An antibody Fv against a CopC domain-containing protein

The target was a CopC domain-containing protein from Caulobacterales, or possibly one domain of it.

Target sequence: MPIKIKTQRTGRAVLMSVGLLCASFAMAQAHTMERAVSIASNAVLQTAPETFTVSYVHPARFGSVQLRTATGETVPIRYQPPANATTTFTIPLPKLAPDSYRLTWRVIAEDGHVMTGNVTFTIARR

Starting antibody: VH: QVQLVQSGAELKKPGSSVKVSCKASGYTFTGSSINWVKQAPGQGLEWIGRIDPYDGNTHYNQDFKDKATLTVDKSTNTAYMELSSLRSEDTAVYYCARGSYGNFVDWGQGTLVTVSS VL: DIQMTQSPSTLSASVGDRVTITCKASENIGLFLSWYQQKPGKAPKLLIYGASSLQTGVPSRFSGSGSGTDFTLTISSLQPDDFATYYCGQAFNESLTFGQGTKVEVK

The site spanned strand residues R61–S64, R106–A109 and G112–V114, with neighbouring loop residues including A60, P81, N84, A85, E110 and D111. Antibody residues carry H: or L: for the heavy or light chain and are numbered sequentially along each; target residues have no prefix. All structures and effects on binding described here came from computation, not experiment.

The first round made L:F92→W in CDR-L3, and predicted affinity rose above that of the starting antibody. Phenylalanine had packed against R106. Tryptophan did so too, with a backbone hydrogen bond there, and also reached S64, while L:F32 gained contact with F62. The broader ring probably covered more of the two strands. This became the working design.

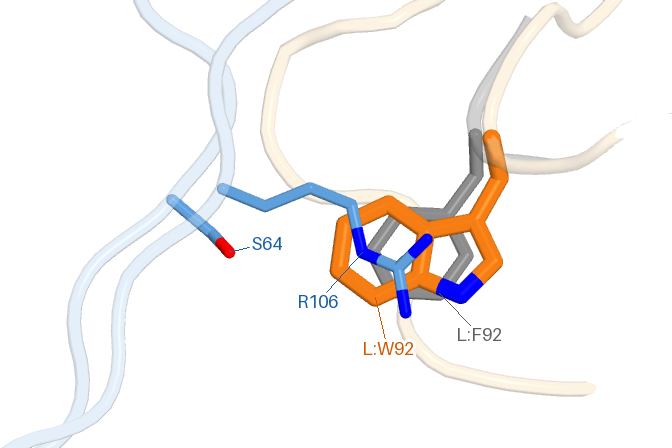
L:F92→W beside S64 and R106, with the old side chain gray, the new one orange and target residues blue. Each close-up shows one of several predicted models, with close polar atoms joined by dashes; the description keeps to bonds found in a majority of the models.

Once H:S33→A was made in CDR-H1, the antibody was expected to grip about as tightly as the working design. Both residues only grazed D111, so the hydroxyl apparently contributed little. Serine stayed.

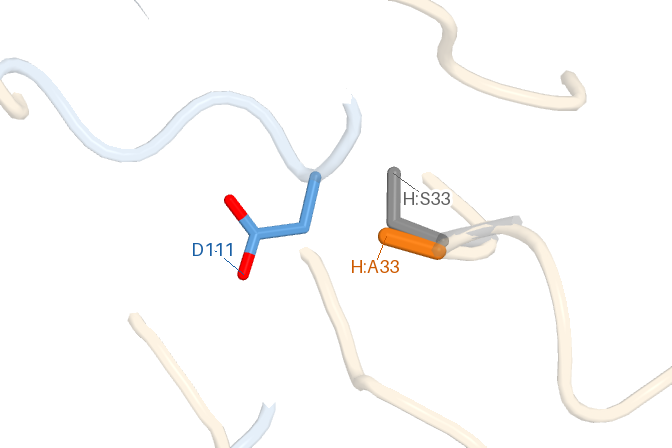
H:S33→A near D111, with the old binder laid onto the new pose.

Carrying H:D52→R in CDR-H2 and H:Y101→F in CDR-H3, the modelled complex appeared more stable. Aspartate had placed a negative charge near D111; arginine packed against it and formed a salt bridge, plausibly turning repulsion into attraction. Phenylalanine kept tyrosine's contacts with A60, R61, A85 and I108–E110, including a backbone hydrogen bond to E110, and L:E94 gained packing on H113. Both mutations entered the working design.

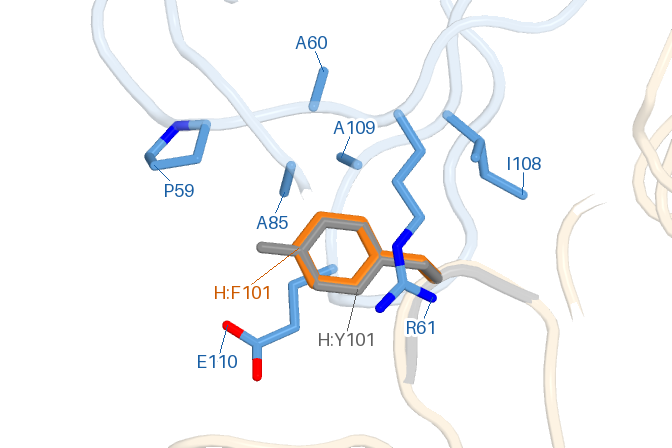
H:Y101→F among A60, R61, A85 and I108–E110.

The pair H:G31→R and H:F101→Q greatly weakened predicted affinity and was dropped. The CDR-H1 glycine had only brushed E110, whereas the phenylalanine had lain against six target residues. No reliable pose emerged. Exchanging that ring for a polar amide was a plausible cause, but the arginine could not be excluded.

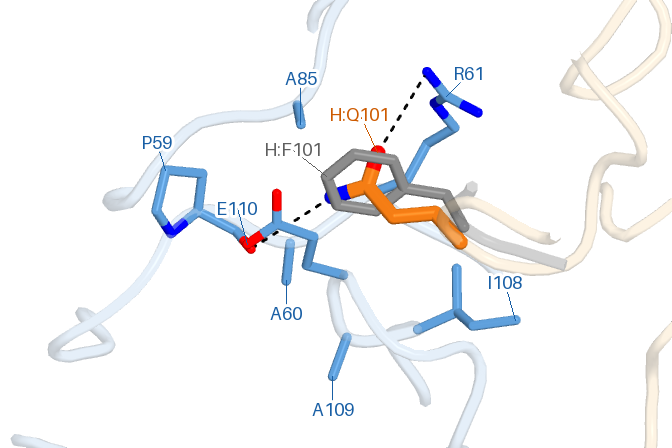
H:F101→Q with A60, R61, A85 and I108–E110.

L:Y49→N, in the framework, weakened computed binding. Tyrosine had packed on R61 and hydrogen-bonded to N84; asparagine offered only a hydrogen bond to R61. An aromatic face seemed to suit that arginine better than a short amide, and tyrosine was retained.

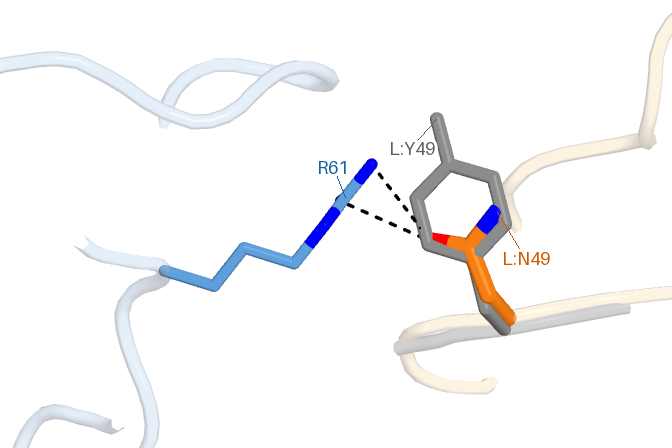
L:Y49→N beside R61, with the old binder laid onto the new pose.

In the next round, L:L31→V in CDR-L1 with L:E94→T in CDR-L3 appeared to compromise predicted binding severely. Valine preserved leucine's backbone hydrogen bond to G63 but traded contact with P81 for F62. Glutamate had packed on H113 and V114, hydrogen-bonding to the former and to the backbone of the latter; threonine made no lasting contact. Both shorter side chains may have lacked reach, and neither was kept.

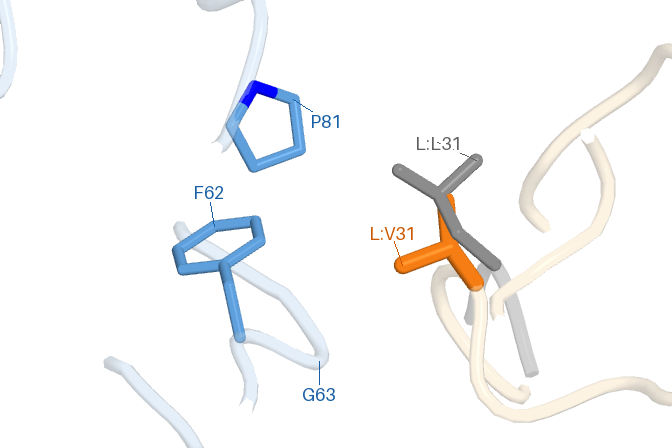
L:L31→V near F62, G63 and P81.

For the variant L:L31→M, predicted affinity fell below that of the working design. Methionine kept the G63 hydrogen bond and the P81 contact, but packed on F62 in place of G63. The contacts of L:F32 with F62 and of L:Y49 with N84 also disappeared. Like valine, it had shifted toward F62, suggesting that leucine's particular shape fitted best. Leucine stayed.

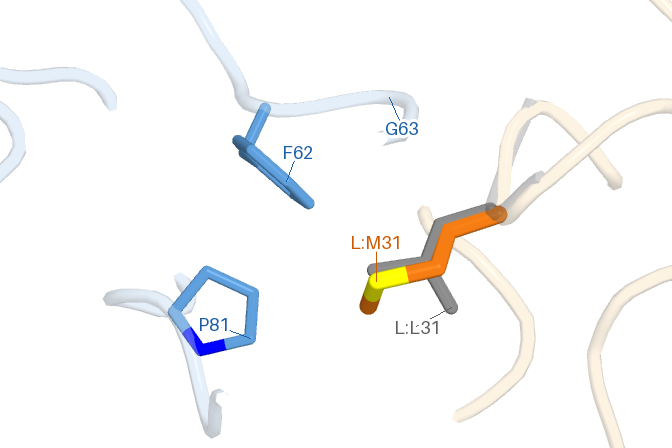
L:L31→M near F62, G63 and P81.

With H:G102→D in CDR-H3 and L:G30→N in CDR-L1, the antibody was expected to hold the target far more loosely. The heavy-chain glycine had lightly touched I108 and G112, and the light-chain one G63 and S64. The variant could not be placed with confidence and was discarded. Either new side chain might have crowded the interface or strained its loop.

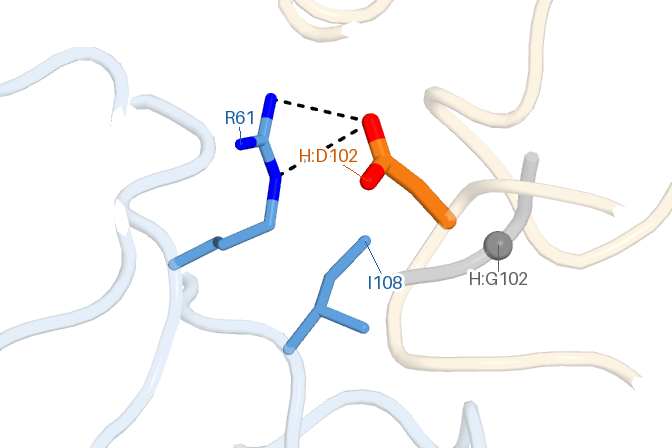
H:G102→D near R61 and I108.

Bearing H:R52→V and H:F101→G, the computed complex looked much less stable. Valine could not form the salt bridge to D111, and glycine had no ring to lay against A60, R61 and I108. Without a trustworthy pose or separate variants, the loss could not be divided between them. The working design stood.

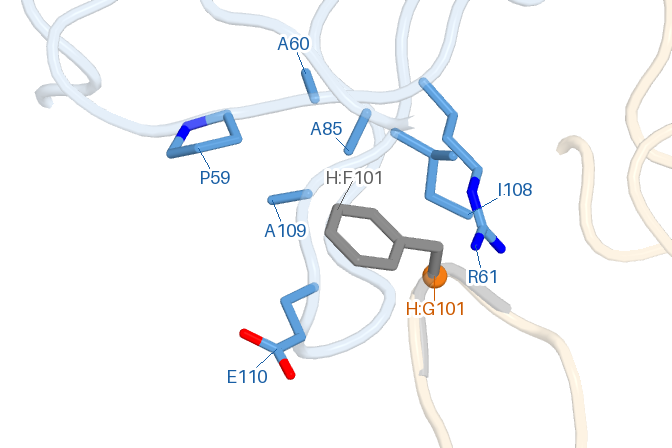
H:F101→G with A60, R61, A85 and I108–E110, the variant laid onto the earlier design's pose.

The reversion H:F101→Y left predicted affinity essentially as it was. Both rings made the same contacts, so the hydroxyl seemed immaterial. This also separated the third round's two mutations, pointing to H:D52→R as the source of that gain. Phenylalanine remained.

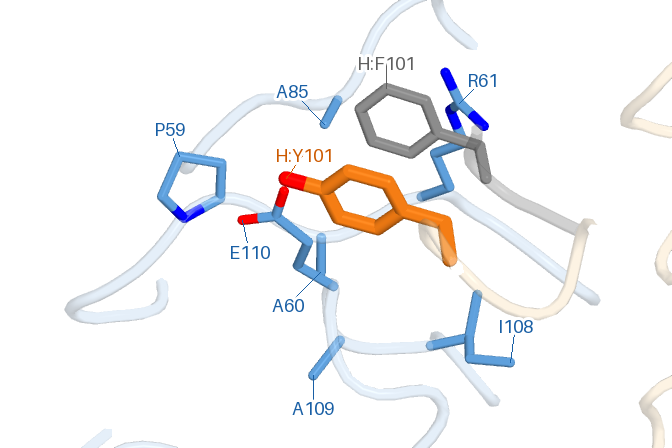
H:F101→Y among A60, R61, A85 and I108–E110.

L:F32→Y, in CDR-L1, sharply weakened modelled binding and was rejected. Phenylalanine had sat against F62, G63 and R106–I108; tyrosine touched only R61, in a shifted pose. The heavy chain found new contacts with E110, D111 and H113, but H:R52 lost its salt bridge and H:R50 its hold on D111 and G112. The snug site probably had no room for an added hydroxyl.

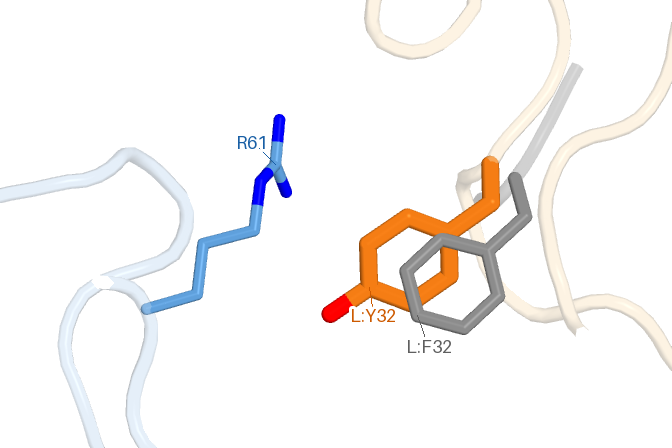
L:F32→Y beside R61, with the old binder laid onto the new pose.

By the calculations, H:S33→H together with H:G102→M appeared to impair binding heavily, and neither was adopted. The original residues had only skimmed D111, and I108 and G112, respectively, and the variant gave no dependable pose. Both variants that replaced H:G102 thus fared badly, hinting at a need for glycine, although each carried a second mutation.

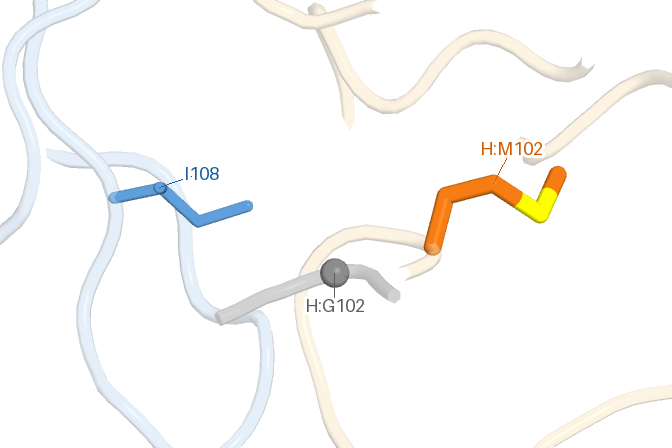
H:G102→M near I108, the variant laid onto the earlier design's pose.

The variant combining H:G31→I and L:F32→W had far lower predicted affinity and was set aside. Isoleucine packed on E110, which glycine had scarcely reached. Tryptophan kept phenylalanine's partners, adding V114 and a hydrogen bond to the F62 backbone, while H:F101 gained P59. However, L:L31 lost its backbone hydrogen bond to G63. As with tyrosine, a larger ring may have disturbed the fit despite the extra contacts, though the isoleucine's share was unknown.

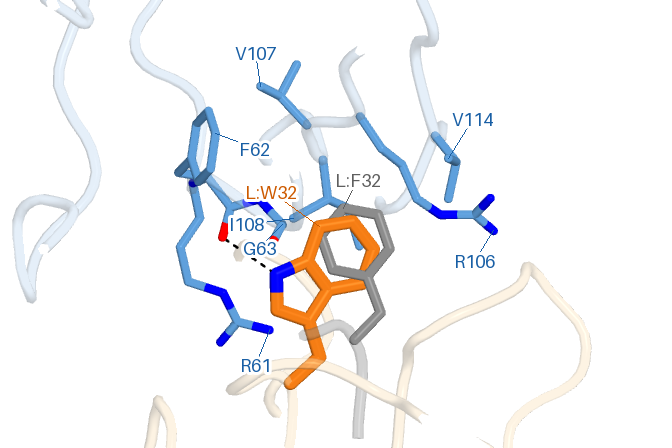
L:F32→W among R61–G63, R106–I108 and V114.

Once L:A91→Y was made in CDR-L3, the antibody was predicted to grip more tightly. Alanine had hardly reached I108 and V114; tyrosine packed on I108, probably filling spare room beside that hydrophobic side chain. L:E94 gained contact with G112. H:R50 lost its contacts with D111 and G112, and L:Y49 its bond to N84, so these were apparently dispensable. The mutation joined the working design.

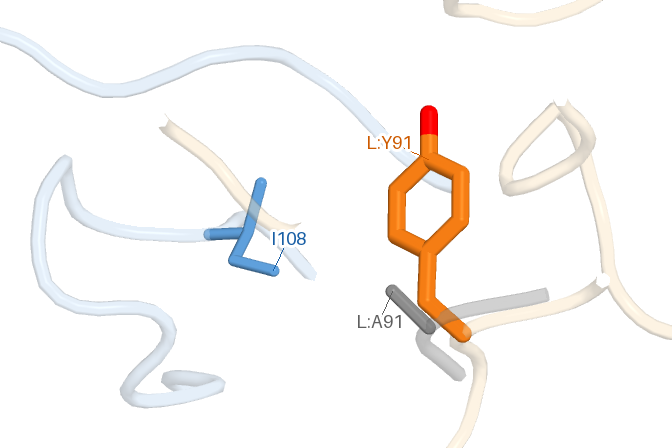
L:A91→Y beside I108.

Carrying L:W92→Y and L:N93→S, the modelled complex appeared less stable, and the pair was not kept. Tyrosine preserved the packing and backbone hydrogen bond at R106 but, like the original phenylalanine, missed S64. Serine lost asparagine's hydrogen bond to R106, and L:E94 let go of G112 and H113. Either mutation could have loosened the loop.

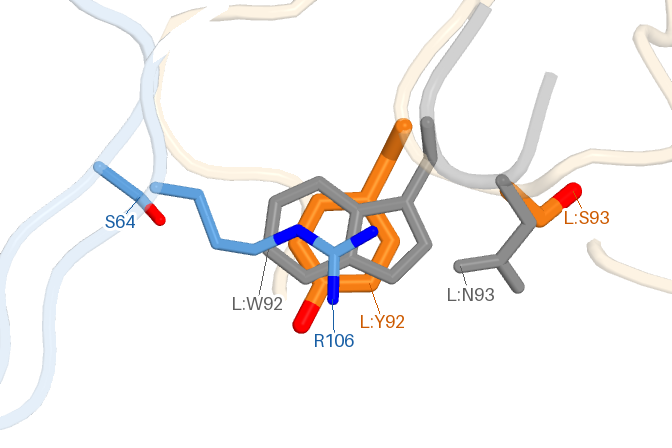
L:W92→Y and L:N93→S near S64 and R106.

The best design carried H:D52→R, H:Y101→F, L:A91→Y and L:F92→W. Its interface was modelled with confidence, and its predicted binding was far better than at the start.

Final antibody: VH: QVQLVQSGAELKKPGSSVKVSCKASGYTFTGSSINWVKQAPGQGLEWIGRIRPYDGNTHYNQDFKDKATLTVDKSTNTAYMELSSLRSEDTAVYYCARGSFGNFVDWGQGTLVTVSS VL: DIQMTQSPSTLSASVGDRVTITCKASENIGLFLSWYQQKPGKAPKLLIYGASSLQTGVPSRFSGSGSGTDFTLTISSLQPDDFATYYCGQYWNESLTFGQGTKVEVK

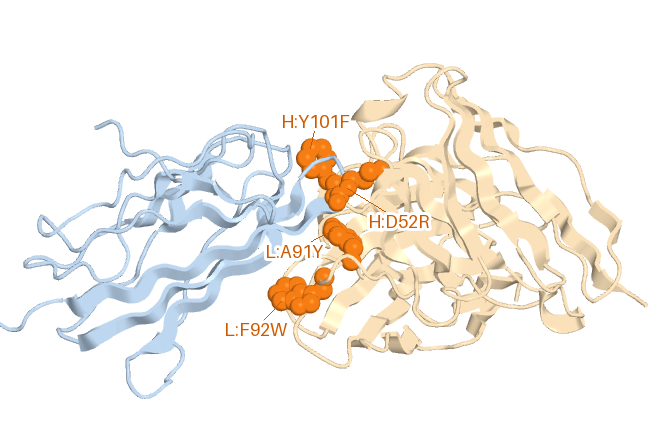
The whole final complex, with the target pale blue, the binder pale orange and side chains that differ from the start as orange spheres.

For this target, the predictions favored aromatic coverage of the strands: phenylalanine or tyrosine at H:101 against A60, R61 and I108, phenylalanine at L:32 against G63 and R106–I108, and tyrosines at L:49 on R61 and L:91 on I108. Tryptophan at L:92 bridged S64 and R106, and leucine suited L:31 between G63 and P81. Among polar contacts, they favored arginine at H:52 opposite D111 and, less certainly, L:N93 at R106 and L:E94 at H113 and V114. They argued against a negative charge at H:52, a ring larger than phenylalanine at L:32 and a short amide at L:49. On the weaker evidence of paired mutations, they also discouraged removing the H:101 ring or replacing the glycines at H:31, H:102 and L:30.